Engineer: What is the target?

Analyst: A cyclodeaminase/cyclohydrolase family protein from Bacilli, possibly just one domain of it. The site is a mostly helical surface, with hydrophobic patches bordered by polar and charged residues.

Engineer: The target sequence is: MHAESARLQESLLAAIDKDTEAFNLVSAVFDMPKETEEDKAARREAMQNALKEATKSPYGMMEDILAALQTTQKAVGKSNTNAASDLGVAALNLKAGLQGAWLNVLINLSGVKDEAFVADYRSKGEELLQKGCSLADEIYQEILKVV

The starting design, a 94-residue minibinder, is: QLPSGLGAMLAALARPLRSSDDDDDFRIKLIAALFDLLAFLSSMFSRLVRLALADDDDGSDDEEKRREFKEMRKELREIRKLLKDFLKALRRRQ

The two are predicted to dock like this:
């Protein structure tokens, strides 16, 4: 339990850094010159790169949230009744975070011109969404039986 | 407006820990709430991404967007520091 919790904590710390890096890439585009056609082309390329990184960050959160749901599921059978509701609350929060991260993936993908990148992340993200939502619902229903 | 998970996290911080199993479940709940909060903060960032995509023109829109990005960057840096400090403090209680 402690090793898995520590891994999730490190994943969350890394996710915070990755989100900040993606934000910095987008913010930096506003500092780029836009006077010439060469300038404008460089800005468009930089924005496409920043949008891809901005997509990868919430996608990575979806992966981390699925892993957290799997950890939460393992904990369900080991909890005493005083702590069981904590795992139900965790499942609900992770589901909300999963769905929120998916919306962020979709928003950022809408600006990406690389069609292969878009198709790849739509496919992978929908799979994570379906798995994570199903697992979260299963955990919550199991907790309702014992509280 | 804060995500519902933040409220649950703050309430949980007021509870004394009773056993190692309770500590594990408590940590799972806190980490889950922090993932939800991070997704919420990322949605604010996504709004600024949409603003950046809409503007290739000169003018006050660029200045306002640049100021808005600077303010958001400062706020995210401060919140990130608080979250990282909190996570490190949580680890010390192990």
């Amino acid at each position: 339990m402690h090793a898995e919790s520590a891994r999730l904590q490190e994943s969350l710390l890394a996710a915070i850094d990755k989100d900040t890096e993606a934000f910095n890439l987008v913010s930096a585009v506003f500092d780029m010159p836009k006077e010439t056609e060469e300038d404008k082309a460089a800005r468009r390329e930089a924005m496409q790169n920043a949008l891809k990184e901005a997509t990868k960050s919430p996608y990575g959160m979806m992966e981390d949230i699925l892993a957290a749901l799997q950890t939460t599921q393992k904990a369900v059978g080991k909890s005493n009744t005083n702590a069981a509701s904590d795992l139900g609350v965790a499942a609900l929060n992770l589901k909300a975070g999963l769905q929120g991260a998916w919306l962020n993936v979709l928003i950022n993908l809408s600006g990406v011109k690389d069609e292969a990148f878009v198709a790849d992340y739509r496919s992978k993200g929908e799979e994570l969404l379906q798995k994570g939502c199903s697992l979260a619902d299963e955990i919550y229903q199991e907790i309702l039986k014992v509280v | 407006q804060l995500p519902s998970g933040l409220g649950a996290m703050l309430a949980a911080l007021a509870r004394p820990l009773r056993s190692s199993d309770d500590d594990d479940d408590f940590r799972i709940k806190l980490i889950a709430a922090l993932f939800d909060l991070l997704a919420f903060l990322s949605s604010m960032f996504s709004r600024l991404v949409r603003l950046a995509l809409a503007d290739d023109d000169d003018g006050s829109d660029d200045e306002e967007k640049r100021r808005e990005f600077k303010e958001m960057r400062k706020e995210l840096r401060e919140i990130r520091k608080l979250l990282k400090d909190f996570l490190k403090a949580l680890r010390r209680r192990q």

How do they meet?

Analyst: Through the binder's second and third helices. All structures and outcomes here are computed, with no affinity measured.

Engineer: Can the R15D variant out-bind the starting design?

Analyst: No, it is predicted to tie. Neither arginine nor aspartate at this binder loop position keeps contact with the target, which may be why reversing the charge matters little. The starting design remains the current lead.

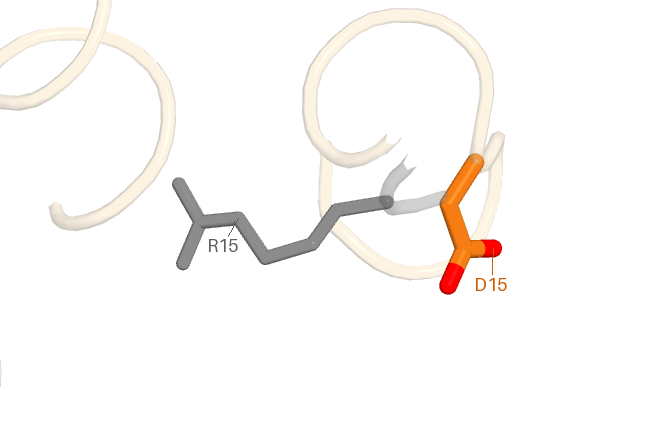
R15D, with the old binder overlaid on the new pose, the old side chain gray and the new orange; target residues, blue in other close-ups, are too distant to draw. The close-ups each come from a single predicted structure, whose polar contacts are dashed; some don't hold up in repeat predictions, and the text doesn't count them.

Engineer: Tell me whether F35M, L48F and L53G together affect binding.

Analyst: They don't appear to in the prediction, so the lead stands. Binder Met35 keeps the target's Asp64 and Leu94, trading Leu12 and Ile65 for Ala68. Binder position 48 loses the target's Phe23, and Gly53, lacking a side chain, only grazes the target's Met47. The contacts don't explain why these losses are tolerated.

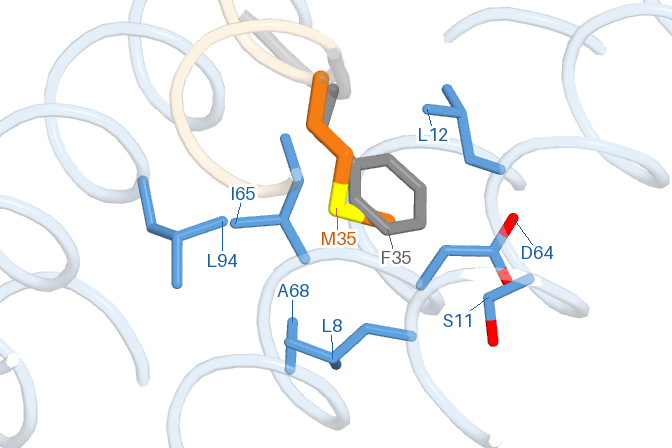
F35M among target residues including Leu12, Asp64, Ile65, Ala68 and Leu94.

Engineer: Do D24K, L53F and F69Y leave binding better or worse than the current lead's?

Analyst: Neither; predicted binding is about equal, and they are dropped. Binder Lys24 reaches the target's Met1, and the larger Phe53 touches the target's Val29 as well as Met47. Binder Tyr69 hydrogen-bonds to the target's Ser27 but gives up Phe23 and Val26. Gains and losses may cancel.

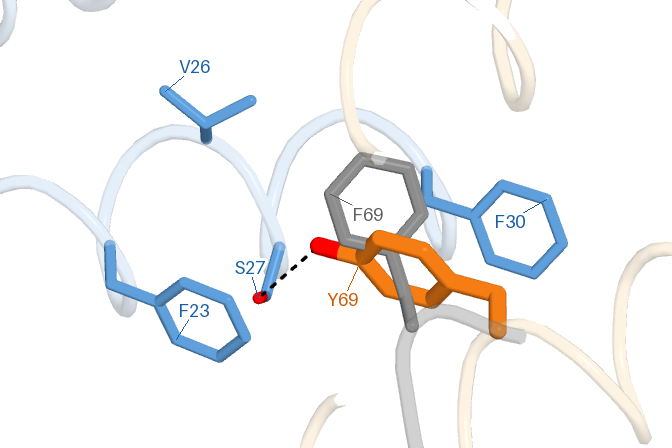
F69Y beside the target's Phe23, Val26, Ser27 and Phe30.

Engineer: True or false: S46V would boost affinity.

Analyst: False; predicted affinity stays level, so serine stays. Binder Ser46 only skims the target's Asn104, Ile107 and Asn108, whereas valine rests against Asn104 and Ile107. A little more nonpolar contact on this partly polar patch apparently adds little.

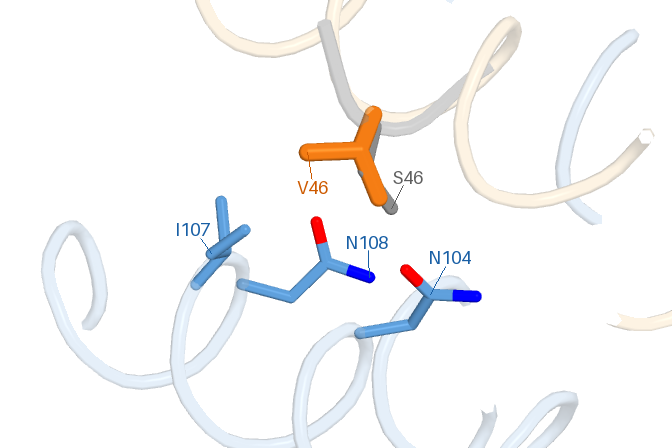
S46V near the target's Asn104, Ile107 and Asn108.

Engineer: Can the variant with A33K, D36V and F45G out-bind the current lead?

Analyst: No, it falls far short in the prediction and is dropped. No reliable bound arrangement emerges, so its contacts are unknown. Binder Ala33 and Asp36 lie lightly near the target's Asn93, while binder Phe45 covers the target's Ala22, Phe23, Val26 and Ala54. Glycine removes that ring and may destabilize the helix, but no replacement can be blamed individually.

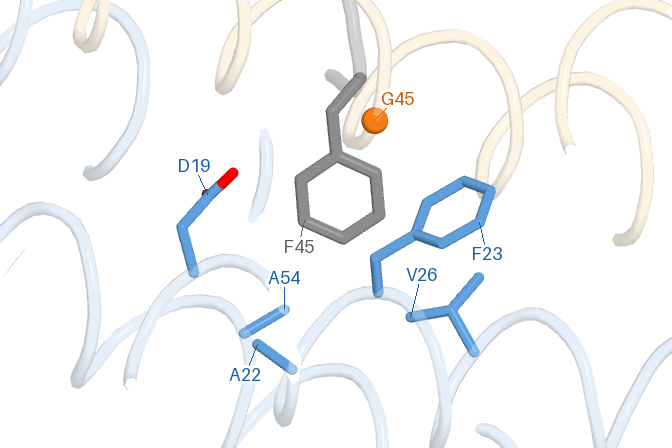
F45G with the target's Asp19, Ala22, Phe23, Val26 and Ala54.

Engineer: Tell me whether L87R affects how the binder holds the target.

Analyst: It seems to: predicted binding weakens, so leucine stays. Binder Leu87 sits against the target's Leu12 and Leu13. Arginine keeps Leu13 and forms a salt bridge with the target's Asp17, but loses Leu12. Meanwhile, the salt bridges from binder Lys84 to target Asp17 and from binder Arg91 to target Glu10 disappear. Arginine probably displaces an existing charge partner while sacrificing hydrophobic contact.

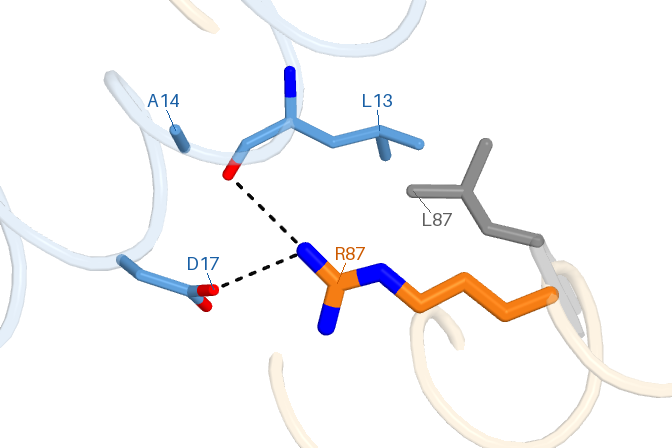
L87R near the target's Leu13, Ala14 and Asp17, with the old binder overlaid on the new pose.

Engineer: Does R27G leave binding better or worse?

Analyst: Neither; modelled binding looks about equal, and the lead is unchanged. Binder position 27 only brushes the target's Ser5 as either residue, so the long side chain seems to contribute little.

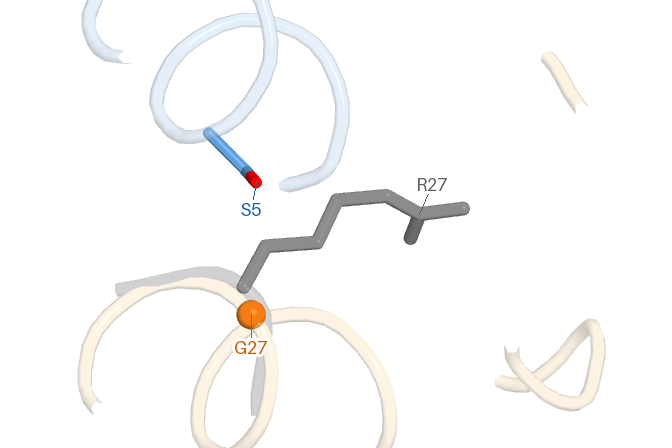
R27G beside the target's Ser5.

Engineer: True or false: A32G, R50Q and R91Q together would raise affinity.

Analyst: False; computed affinity stays level, and none is kept. Binder Gly32 loses alanine's close fit against the target's Ala90 and Leu94. Binder Gln50 still touches the target's Ile107, hydrogen-bonding to its backbone instead of to Ser110. Binder Gln91, being uncharged, loses the salt bridge to the target's Glu10. A new bridge from binder Asp62 to target Arg43 may compensate.

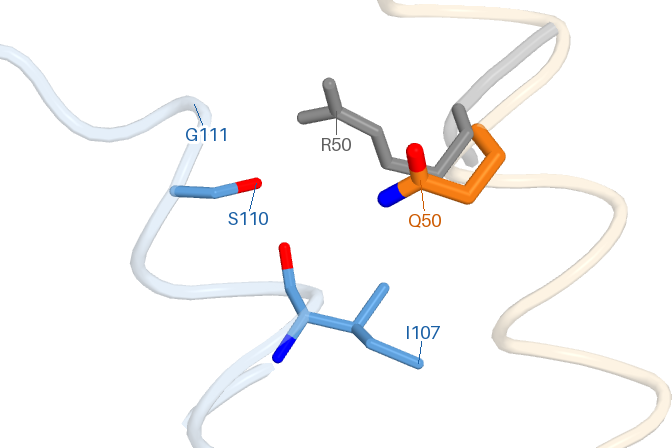
R50Q with the target's Ile107, Ser110 and Gly111.

Engineer: Can F69Y alone out-bind the current lead?

Analyst: No, the prediction is a tie, so phenylalanine stays. The binder's tyrosine keeps the target's Phe30 and hydrogen-bonds to Ser27, but again loses Phe23 and Val26. Polar contact seems to replace hydrophobic contact without net gain.

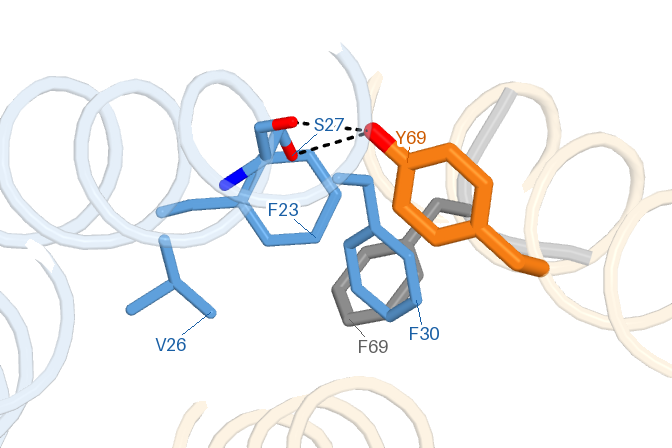
F69Y with the target's Phe23, Val26, Ser27 and Phe30.

Engineer: Tell me whether F26P, A32H and R66L affect binding.

Analyst: They seem to: modelled binding weakens, and they are dropped. Binder Pro26 loses a faint contact with the target's Asp86, and His32 leaves the target's Ala90 and Leu94. Binder Leu66 touches the target's Phe30 but cannot keep arginine's salt bridge to Asp31. The binder also shifts, bringing its Asp23 near the target's like-charged Asp86. Proline could distort the helix and histidine could crowd a tight spot, but neither is tested alone.

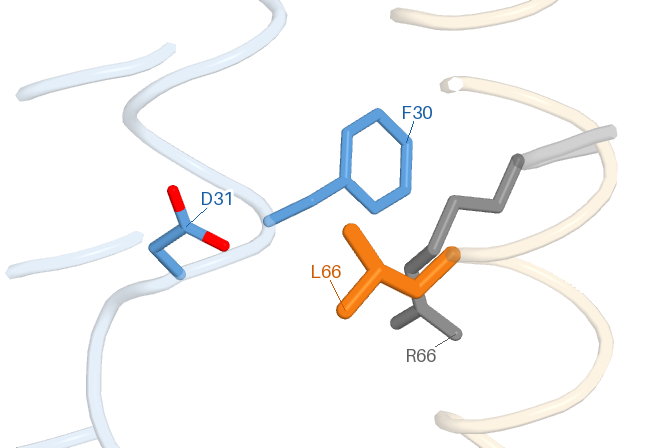
R66L beside the target's Phe30 and Asp31.

Engineer: Does D55Y leave the binder better or worse than the current lead?

Analyst: Better, by prediction, and this variant becomes the current lead. Binder Asp55 only grazes the target's Arg43, and tyrosine has no persistent target contact in this model, so local contacts don't explain the gain. Elsewhere, binder Arg27 and Ile31 meet the target's Ser5, and binder Val49 meets the target's Leu51, so the effect may be indirect.

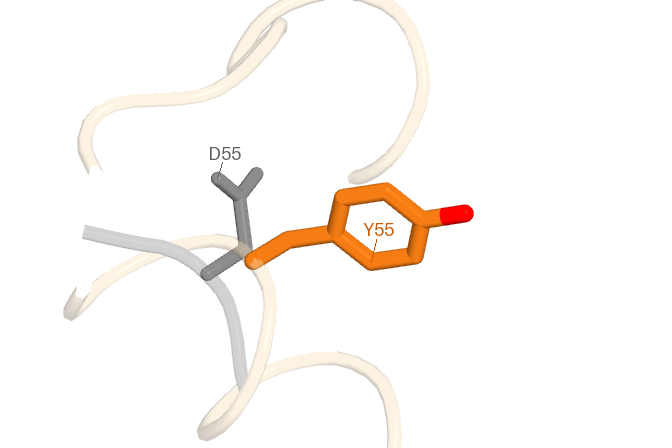
D55Y, with no target residue near enough to draw.

Engineer: True or false: adding I28L, R66K and L76Y would boost affinity.

Analyst: True, predicted affinity rises greatly, and all three join D55Y in the current lead. Binder Tyr76 keeps leucine's contact with the target's Phe23 and adds hydrogen bonds to the side chain and backbone of Asp19. A ring with a hydroxyl suits such neighboring aromatic and acidic residues. Binder Leu28 sits more loosely than isoleucine near the target's Leu8, Thr72 and Leu87. Binder Lys66 lies against the target's Phe30, without arginine's bridge to Asp31. Tyrosine is a plausible contributor, but the gain belongs to the combination.

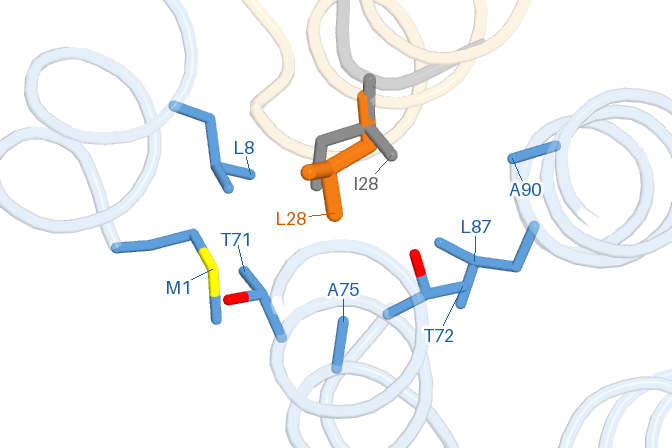
I28L among target residues including Leu8, Thr72, Leu87 and Ala90.

Engineer: Can the variant with A32W, F35M and L48M out-bind the current lead?

Analyst: No, it is predicted to fall short and is dropped. Binder Trp32 adds the target's Leu87 to Ala90 and Leu94, while Met35 and Met48 keep their predecessors' partners. However, binder Asp25 loses the target's Ser79 and Leu87, and binder Lys29 loses the target's Val89. Tryptophan's bulk may push these neighbors away, though its effect isn't isolated.

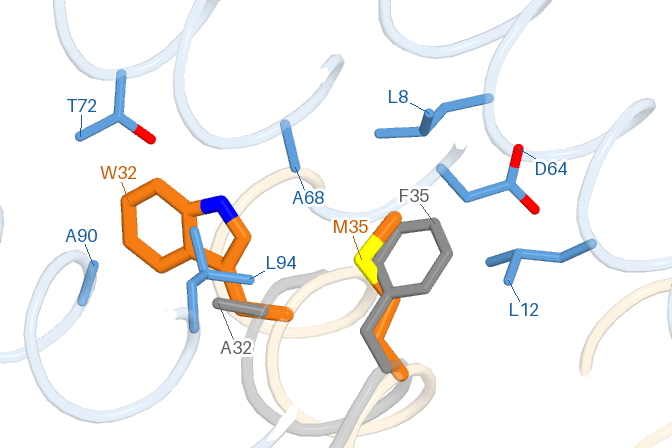
F35M and A32W with target residues including Leu12, Asp64, Ala68, Ala90 and Leu94.

Engineer: Tell me whether F35M alone affects binding.

Analyst: It seems to: predicted binding weakens, so binder Phe35 stays. Both side chains touch the target's Leu12, Asp64, Ile65, Ala68 and Leu94, so the partners alone don't explain it. A rigid ring may fill this mostly hydrophobic pocket better than flexible methionine. Since F35M was tolerated in a combination on the starting design, that preference may depend on context.

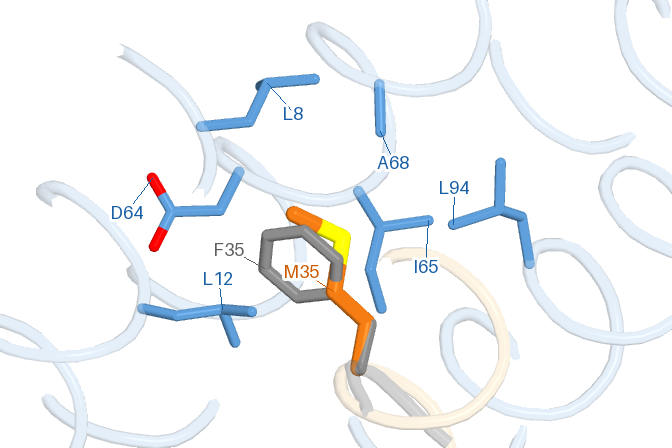
F35M among target residues including Leu12, Asp64, Ile65, Ala68 and Leu94.

Engineer: Do D25P, F35Y and F45A leave binding better or worse?

Analyst: Neither; computed binding is about equal, and the lead stands. Binder Pro25 keeps the target's Ala83 and Leu87 but loses the hydrogen bond to Ser79. Binder Tyr35 retains most of the pocket and hydrogen-bonds to the backbone of the target's Leu8. Binder Ala45 gives up the patch around the target's Phe23 and Val26. So the ring at 45 is dispensable in this combination, and losing it may not explain the earlier F45G variant's result.

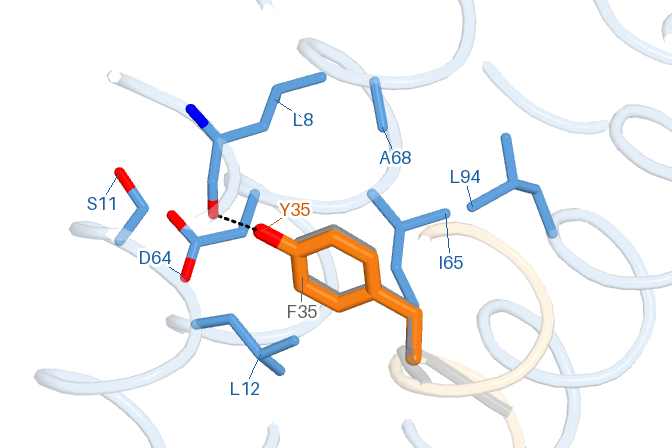
F35Y with target residues including Leu8, Leu12, Asp64, Ile65 and Leu94.

Engineer: True or false: R27S, R73S and Y76L would increase affinity.

Analyst: False; predicted affinity drops sharply, and none is kept. Binder position 27 has only faint contacts either way. Binder Ser73 still touches the target's Phe23 but loses arginine's salt bridge to Asp31. Binder Leu76 loses both the hydrogen bonding to the target's Asp19 and the contact with Phe23. Losing these polar anchors probably matters, though their shares can't be separated.

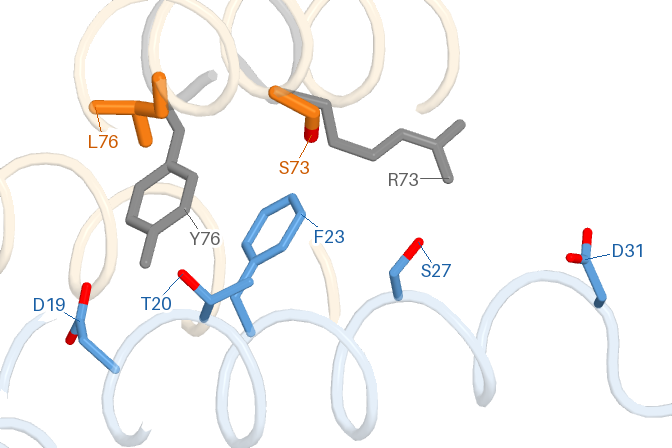
R73S and Y76L with the target's Asp19, Thr20, Phe23, Ser27 and Asp31.

Engineer: Can the Q1S variant out-bind the current lead?

Analyst: No, it ties in the prediction and is dropped. Neither residue at the binder's N-terminus stays in contact with the target, so little change is expected.

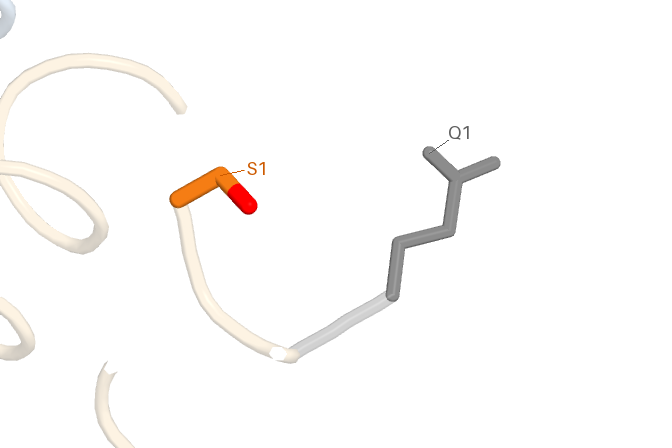
Q1S, with the old binder overlaid on the new pose and no target residue close enough to draw.

Engineer: Which design is best overall?

Analyst: The one carrying I28L, D55Y, R66K and L76Y, predicted to bind far better than the start. Its interface is confidently modelled, and here binder Tyr55 does reach the target's Phe30, Lys34 and Arg43.

Its sequence is: QLPSGLGAMLAALARPLRSSDDDDDFRLKLIAALFDLLAFLSSMFSRLVRLALAYDDDGSDDEEKKREFKEMRKEYREIRKLLKDFLKALRRRQ

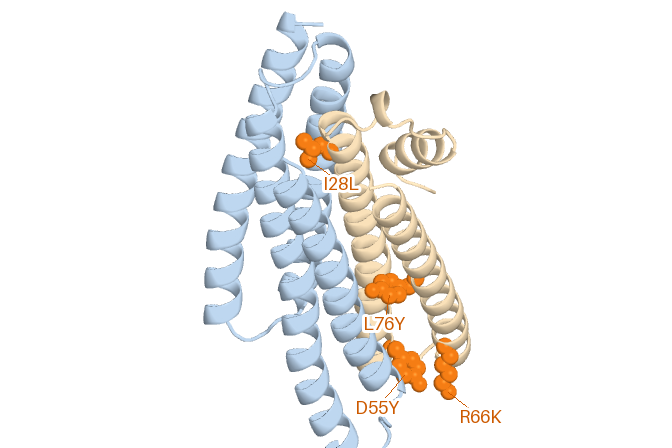
The final complex, with the target pale blue, the binder pale orange and side chains that differ from the start as orange spheres.

Engineer: What does this target want from a binder?

Analyst: The predictions favor an aromatic ring at binder position 35, between the target's Leu12, Ile65 and Leu94, and leucine at binder position 87, against the target's Leu12 and Leu13. They favor tyrosine at binder position 55 and, with evidence only from combinations, Tyr76 facing the target's Asp19 and Phe23, Arg73 facing its Asp31, and a small residue at 32 against its Ala90 and Leu94. Binder Leu28 and Lys66 accompany the large gain but are untested alone, while position 69 accepts phenylalanine or tyrosine.

They disfavor arginine at binder position 87, methionine at 35 in the final design, and combinations that put bulk at 32 or remove Arg73 and Tyr76 together. Glycine or proline within the second helix is sometimes tolerated, but each also appears in a variant predicted to bind worse. The replacements tried at binder positions 1, 15, 27 and 46 alone make little predicted difference.